Mutations in an antibody Fv designed against Hfq

The target is the RNA-binding protein Hfq from Microvirga.

Target sequence: MSAQSISTLQDTFLKHLRDNRGEVTIFLANGIRLQGQIKSFDNFTVQLVRGNGTQIVYKHAISAIHPVEPVELTDPASLG

Starting Fv: VH: EVTLKESGPALVKPTQTLTLTCTFSGFSLSTRSYSVGWIRQPPGKALEWLANIDSSDKKFYNPSLKNRLTISKDTSKNQVVLTMTNMDPVDTATYYCAREDEFAFDVWGQGTMVTVSS VL: DIQMTQSPSSLSASVGDRVTITCLASEDILGELAWYQQKPGKAPKLLIYAADKLQSGVPSRFSGSGSGTDYTLTISSLQPEDFATYYCQQGFSFPLTFGGGTKVEIK

The predicted pose of the binder on its target:
Amino acid sequence: MSAQSISTLQDTFLKHLRDNRGEVTIFLANGIRLQGQIKSFDNFTVQLVRGNGTQIVYKHAISAIHPVEPVELTDPASLG
Amino acid sequence: EVTLKESGPALVKPTQTLTLTCTFSGFSLSTRSYSVGWIRQPPGKALEWLANIDSSDKKFYNPSLKNRLTISKDTSKNQVVLTMTNMDPVDTATYYCAREDEFAFDVWGQGTMVTVSS
Amino acid sequence: DIQMTQSPSSLSASVGDRVTITCLASEDILGELAWYQQKPGKAPKLLIYAADKLQSGVPSRFSGSGSGTDYTLTISSLQPEDFATYYCQQGFSFPLTFGGGTKVEIK
Repeated sequence: MSAQSISTLQDTFLKHLRDNRGEVTIFLANGIRLQGQIKSFDNFTVQLVRGNGTQIVYKHAISAIHPVEPVELTDPASLG
Repeated sequence: EVTLKESGPALVKPTQTLTLTCTFSGFSLSTRSYSVGWIRQPPGKALEWLANIDSSDKKFYNPSLKNRLTISKDTSKNQVVLTMTNMDPVDTATYYCAREDEFAFDVWGQGTMVTVSS
Repeated sequence: DIQMTQSPSSLSASVGDRVTITCLASEDILGELAWYQQKPGKAPKLLIYAADKLQSGVPSRFSGSGSGTDYTLTISSLQPEDFATYYCQQGFSFPLTFGGGTKVEIK
């Protein structure tokens, strides 16, 4: 197993959530929760938008990301 | 139509464990990211949040209750169960279950009054 | 934990009055604030979520505003069915917390 396949799974999840434009809940390690749409992300941050508001959330502070509606996630290894 | 209903004993003796069941209809904890929470209200007093459980089985508890609470769900029965150990007369209250959506409790059960006395 | 302070604890008003209830959070809650109405012997009913969004089926005379730590529920023209106790609740951070309530009574 290569580092590329692990990175691709994380990227696939975040890309799907961003492209789907669905609401997500982001749970932070300190007990805070945020709701909005993922607009963009990079290696260290996720941009979350809600209404006219925008937040940059650092990935190291995130404990979980839950889509509000169920999403189908395709395993990159299975796409052949 | 979304409904929730609490069931359980009306009277509990001090030190006993209270078990409350929330039976709901009109939504599911298996297909959309809803949560079910428990809130109590002592007679004539303010509302106090107890616990939440979401569709992913993530659980949150009021830390002031010192690990006395356990919440669980049975998605196939549309039920959420709350247990609260070591009941005391100060725990006398009306207990509500409610659906949480958009970080607010949008539908509430009618509540069940639980009295803790000797 | 985030403390929610409601004021006033009670008020008296007449039908037709404009009523304002305030809720202060001990920390910024980024607009994750709900308002509930409760009548004696009944469960609470959601009026406003996300600080300013009206719940379906709630009359338009109810409105919410505020940001940061300061939030307000306004009833633009009080009706007889609006005499009740009102609670705010923050949904931003666990543990979830409620204000102490505001009882609105007939004058």

All structures and binding outcomes here are computed predictions, not measurements.

What does heavy-chain S33Y, in CDR-H1 with each chain numbered sequentially, do to the starting design? It is predicted to improve binding. Serine rests against Hfq Val68 and shares a backbone hydrogen bond with it. Tyrosine keeps these contacts and also reaches Hfq Phe27 and His66, while new hydrogen bonds form elsewhere to Hfq His66 and Gln35. The larger ring probably helps by covering more surface. This design becomes the template, the best so far and the base for further mutations.

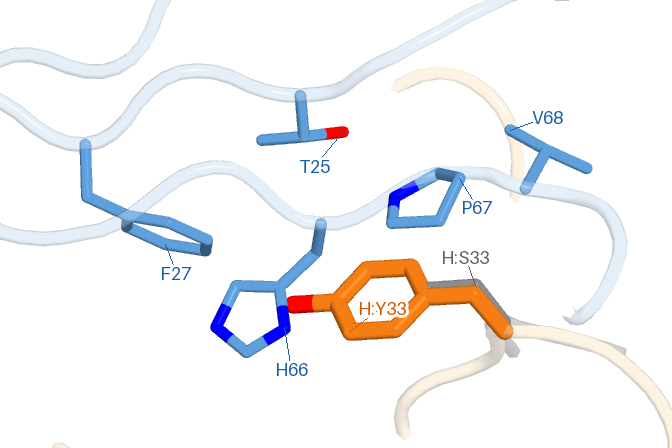
Heavy-chain S33Y, with the old side chain gray, the new one orange, and Hfq residues including Phe27, His66 and Val68 blue. Dashes in these pictures mark polar contacts in a single prediction; only those that persist from model to model count as bonds in the text.

How does the template respond to heavy-chain F103D together with light-chain G91Y? The pair is predicted to be harmful and is not kept. Heavy-chain Phe103, in CDR-H3, lies across Hfq Thr25, Arg33, Leu34 and Gln35, whereas aspartate only hydrogen-bonds to Gln35. Light-chain position 91, in CDR-L3, retains its backbone bond to Hfq Arg33. Lost aromatic packing is a plausible cause, but this design cannot separate the mutations.

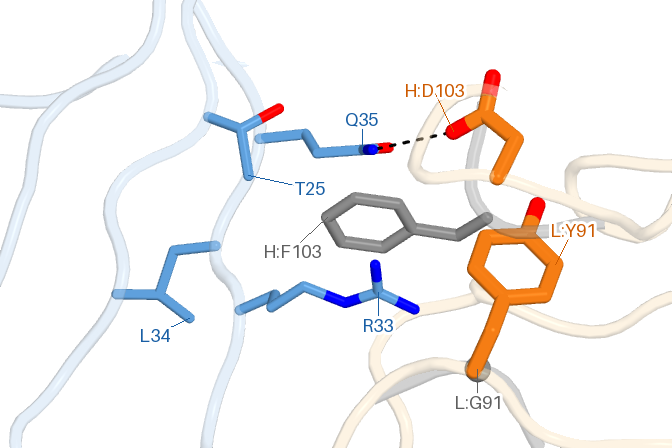
Heavy-chain F103D and light-chain G91Y with Hfq Thr25, Arg33, Leu34 and Gln35.

What follows from heavy-chain R32W, in CDR-H1? The design is a far poorer predicted binder, so the template stands. Arginine touches Hfq Val68 and forms a salt bridge with Glu69. With tryptophan, the complex cannot be modelled reliably. A bulky neutral ring may suit this loop less well than a flexible cation, but there are no new contacts to confirm that.

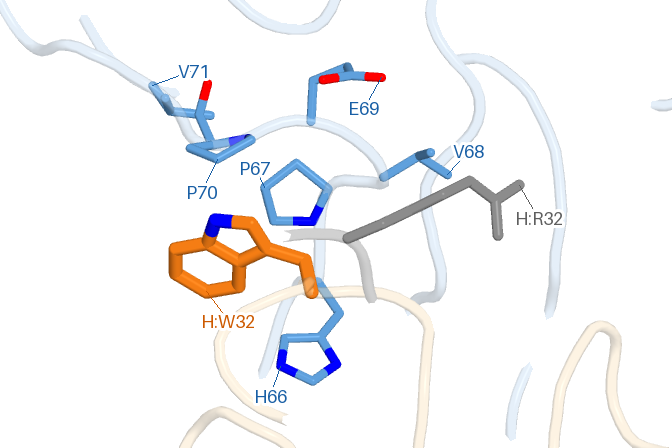
Heavy-chain R32W with the Hfq stretch from His66 to Val71.

What is the effect of heavy-chain D54Y, in CDR-H2? It is predicted to be helpful and joins the template. Aspartate only grazes Hfq Phe27, while tyrosine sits against Phe27 and His66 and hydrogen-bonds to Arg33. A ring with a polar tip seems well matched to these aromatic and charged neighbors. The gain comes even though heavy-chain Tyr33 leaves Hfq Phe27 and heavy-chain Arg32 loses its salt bridge to Hfq Glu69, which suggests that bridge is dispensable.

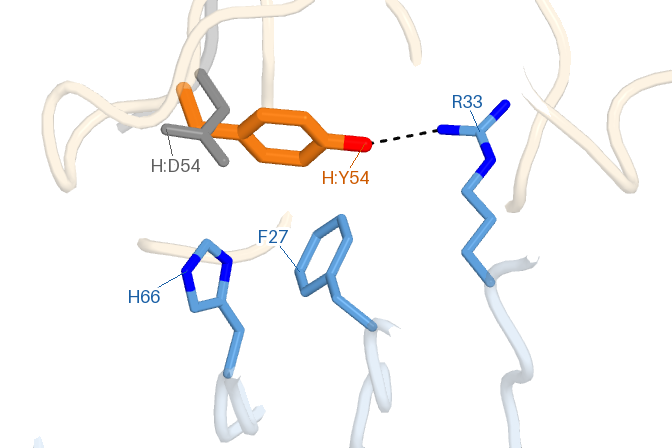
Heavy-chain D54Y with Hfq Phe27, Arg33 and His66.

How does light-chain L96F, in CDR-L3, fare? It is predicted to impair binding severely and is dropped. Leucine makes only glancing contact with Hfq Arg33, and the phenylalanine design has no dependable bound structure. So faint a contact does not explain the loss, although the ring may crowd nearby loops.

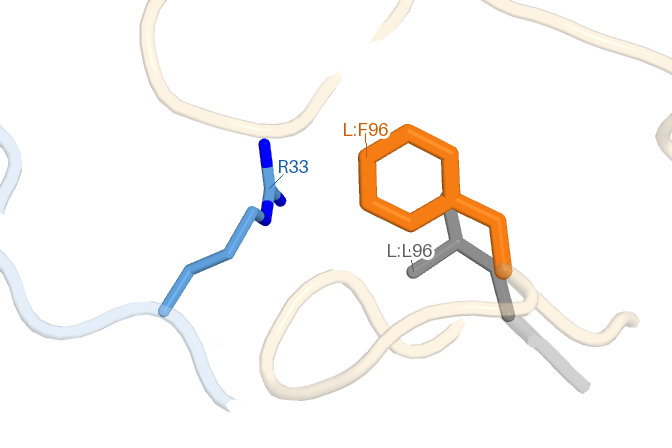
Light-chain L96F with Hfq Arg33.

What happens with heavy-chain F103V? The result is a poorer predicted binder, and phenylalanine stays. Valine keeps no consistent contact with the Hfq patch of Thr25, Arg33, Leu34 and Gln35 that the ring covers. Heavy-chain Glu102 picks up hydrogen bonds, but others are lost elsewhere. Being hydrophobic is apparently not enough here without the ring's reach and breadth.

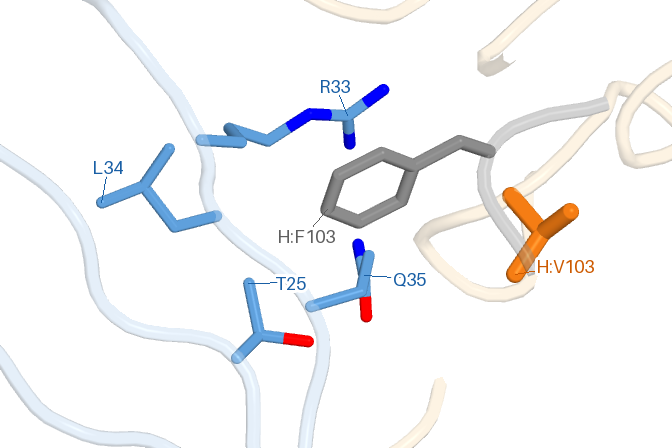
Heavy-chain F103V with Hfq Thr25, Arg33, Leu34 and Gln35.

What comes of removing a hydroxyl through heavy-chain Y54F? The mutation is predicted to be harmful, so the template keeps tyrosine. Phenylalanine still lies against Hfq Phe27 and His66 but cannot hydrogen-bond to Arg33, and light-chain Glu32 also loses its bond to Hfq Gln35. Since the ring contacts survive, the hydroxyl probably makes its own contribution.

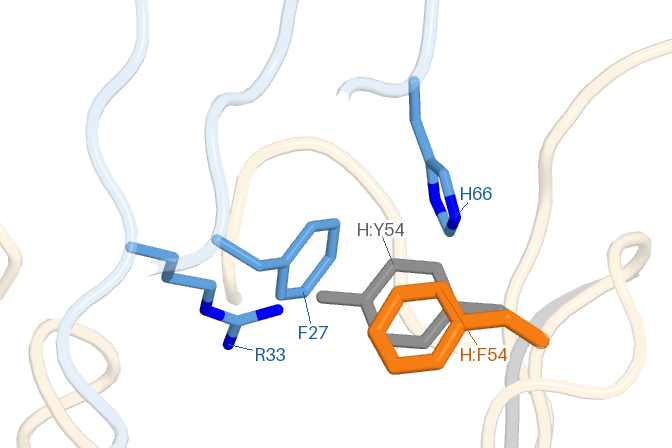
Heavy-chain Y54F with Hfq Phe27, Arg33 and His66.

How does light-chain E32R, in CDR-L1, compare with the template? This design is a much poorer predicted binder and is set aside. Glutamate hydrogen-bonds to Hfq Gln35 and forms a salt bridge with Arg50. With arginine, no trustworthy binding arrangement emerges. The charge reversal likely turns attraction to Hfq Arg50 into repulsion.

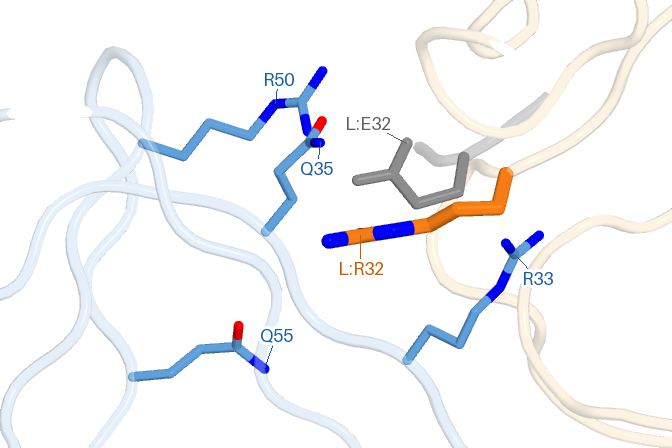
Light-chain E32R with Hfq Arg33, Gln35, Arg50 and Gln55.

What does light-chain G91K do? It is predicted to be very harmful, and glycine remains. Glycine bonds to Hfq Arg33 through its backbone, whereas the lysine design cannot be placed on Hfq with any certainty. A long positive side chain may lack room here, or may be repelled by that arginine.

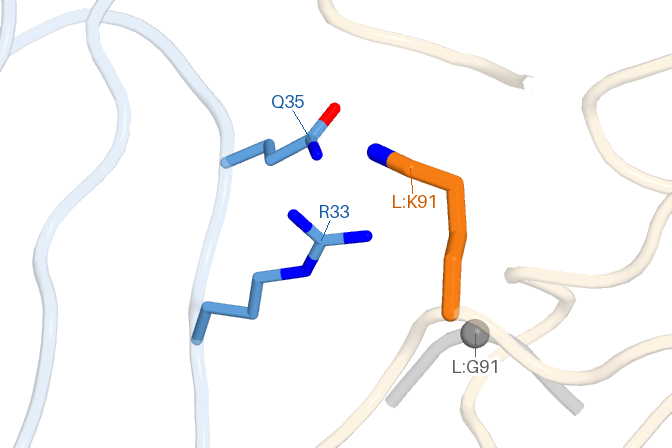
Light-chain G91K with Hfq Arg33 and Gln35.

What is the outcome of heavy-chain E100M, in CDR-H3? It is predicted to impair binding greatly, leaving the template unchanged. Glutamate forms a salt bridge with Hfq Arg33, and the methionine design yields no reliable complex. Methionine is similar in length but neutral, which points to the negative charge as the important feature.

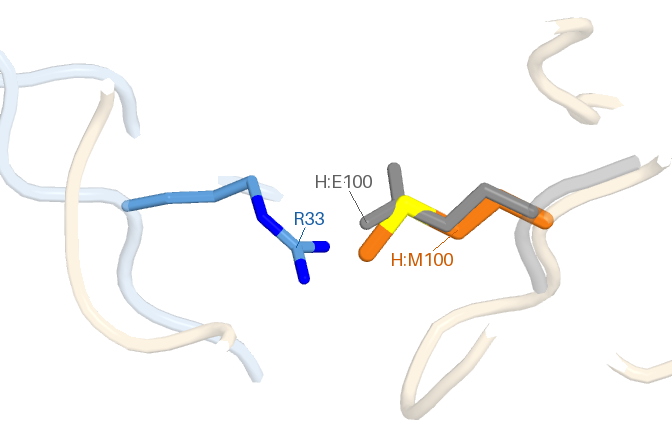
Heavy-chain E100M with Hfq Arg33.

Where does light-chain L96K lead? It gives a far poorer predicted binder and is discarded. Leucine brushes Hfq Arg33, while the bound structure with lysine is too uncertain to read. Charge repulsion could contribute, but neutral phenylalanine also does badly, so leucine's size and shape may be what this position needs.

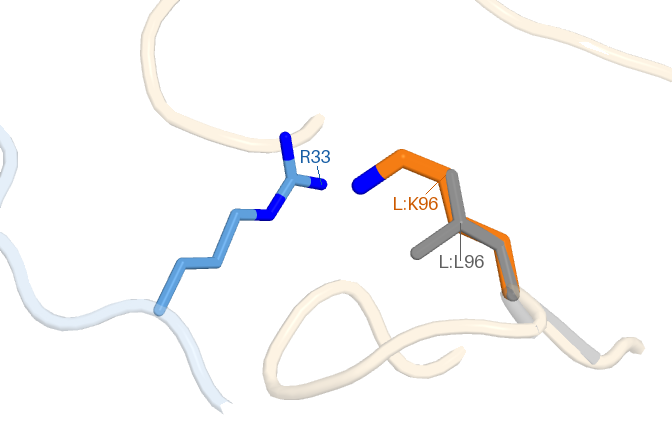
Light-chain L96K, overlaid on the template's pose, with Hfq Arg33.

How does light-chain F92D, in CDR-L3, affect the design? The mutation is predicted to be strongly harmful and is not adopted. The backbone hydrogen bond with Hfq Arg33 persists, but aspartate gives up phenylalanine's packing against Hfq Ile32 and Leu34. Heavy-chain Glu102 also ends up near the like-charged Hfq Glu23. A small charged group is probably a poor cover for this nonpolar patch.

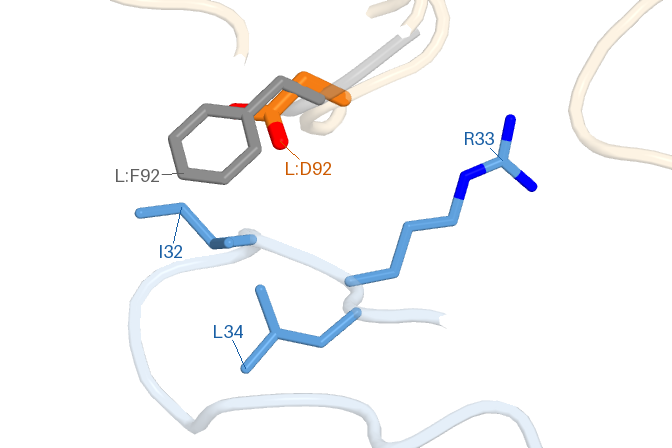
Light-chain F92D with Hfq Ile32, Arg33 and Leu34.

What results from combining heavy-chain Y33S and F103Q? Together they are predicted to impair binding, and neither is kept. In the template, heavy-chain Tyr33 now only skims Hfq Pro67, Val68 and Glu69. Serine restores the backbone bond to Val68, and heavy-chain Arg32 regains its salt bridge. Glutamine, however, touches only Hfq Arg33 out of the patch that phenylalanine covers. That loss fits the other replacements of heavy-chain Phe103, though either mutation could contribute.

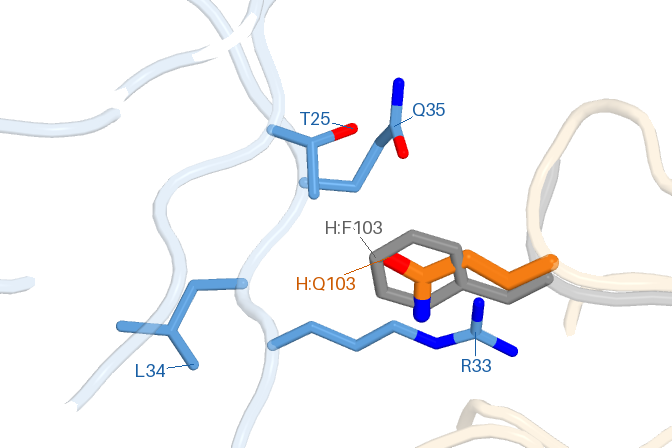
Heavy-chain F103Q with Hfq Thr25, Arg33, Leu34 and Gln35.

What about heavy-chain K58L paired with heavy-chain E100D? This design is a better predicted binder and becomes the template. Leucine, in CDR-H2, contacts Hfq Phe27 and His66 just as lysine does, and aspartate preserves glutamate's salt bridge to Hfq Arg33. The unchanged partners do not explain the gain. Leucine may suit the aromatic surface better, or the shorter acid may fit more snugly, but neither mutation can be credited alone.

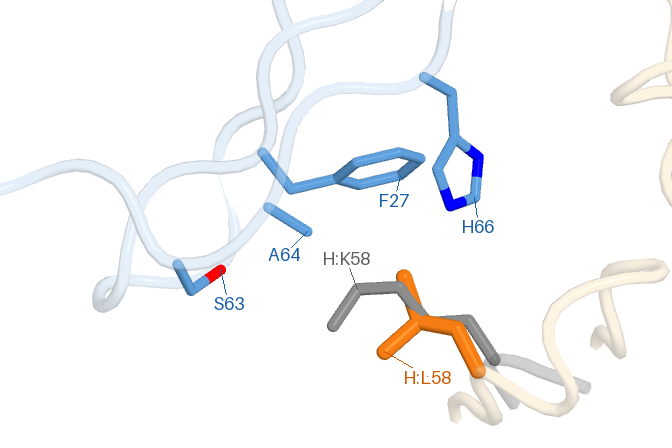
Heavy-chain K58L with Hfq Phe27, Ser63, Ala64 and His66.

How does light-chain F92L turn out? It is predicted to be harmless, with about the same result as the template, which keeps phenylalanine. Leucine maintains both the contact with Hfq Ile32 and the backbone bond with Arg33, although light-chain Ser93 no longer touches Hfq Ile32. Set beside the aspartate result, this suggests that nonpolar character matters here more than an aromatic ring.

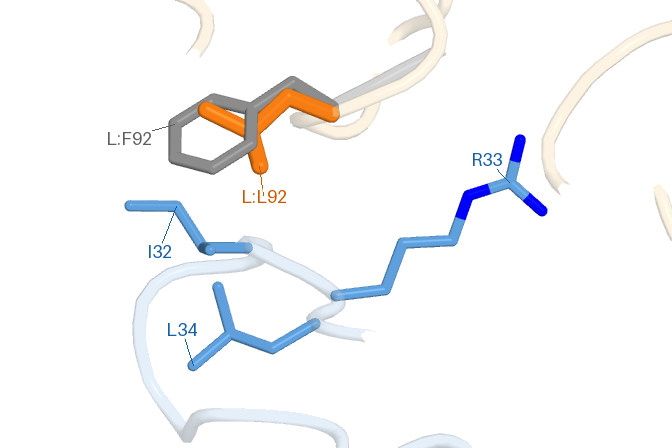
Light-chain F92L with Hfq Ile32, Arg33 and Leu34.

The best design overall carries heavy-chain S33Y, D54Y, K58L and E100D, with the light chain unchanged. It is a far better predicted binder than the starting Fv, and its interface is modelled with moderate confidence.

Final Fv: VH: EVTLKESGPALVKPTQTLTLTCTFSGFSLSTRYYSVGWIRQPPGKALEWLANIYSSDLKFYNPSLKNRLTISKDTSKNQVVLTMTNMDPVDTATYYCARDDEFAFDVWGQGTMVTVSS VL: DIQMTQSPSSLSASVGDRVTITCLASEDILGELAWYQQKPGKAPKLLIYAADKLQSGVPSRFSGSGSGTDYTLTISSLQPEDFATYYCQQGFSFPLTFGGGTKVEIK

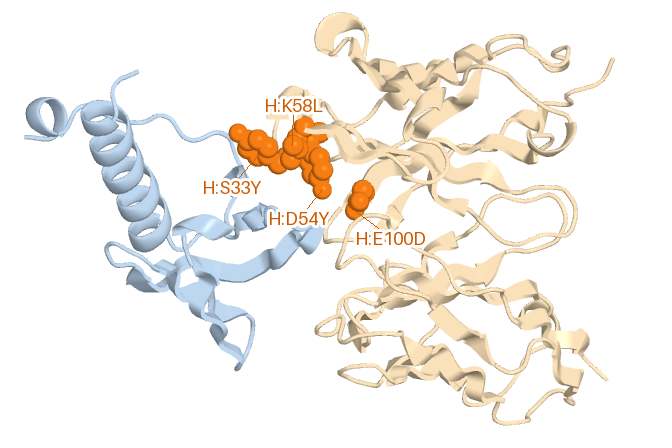
The whole final complex, with Hfq pale blue, the Fv pale orange, and side chains that differ from the start as orange spheres.

The predictions favor a binder that surrounds Hfq Arg33 with an acid at heavy-chain 100, a tyrosine hydroxyl at heavy-chain 54, and backbone hydrogen bonds from light-chain 91 and 92. They also favor glutamate at light-chain 32 facing Hfq Arg50, a broad phenylalanine ring at heavy-chain 103 across the target's strands, and phenylalanine or leucine at light-chain 92 against Hfq Ile32. Around Hfq Phe27 and His66, the preferred cover is aromatic or nonpolar, supplied by heavy-chain Tyr33, Tyr54, Leu58 and Phe60.

They disfavor new positive charges near Hfq Arg33 and Arg50, loss of the acid at heavy-chain 100, smaller residues at heavy-chain 103, aspartate at light-chain 92 and tryptophan at heavy-chain 32. Light-chain Gly91 and Leu96 appear best left alone, however modest their contacts look.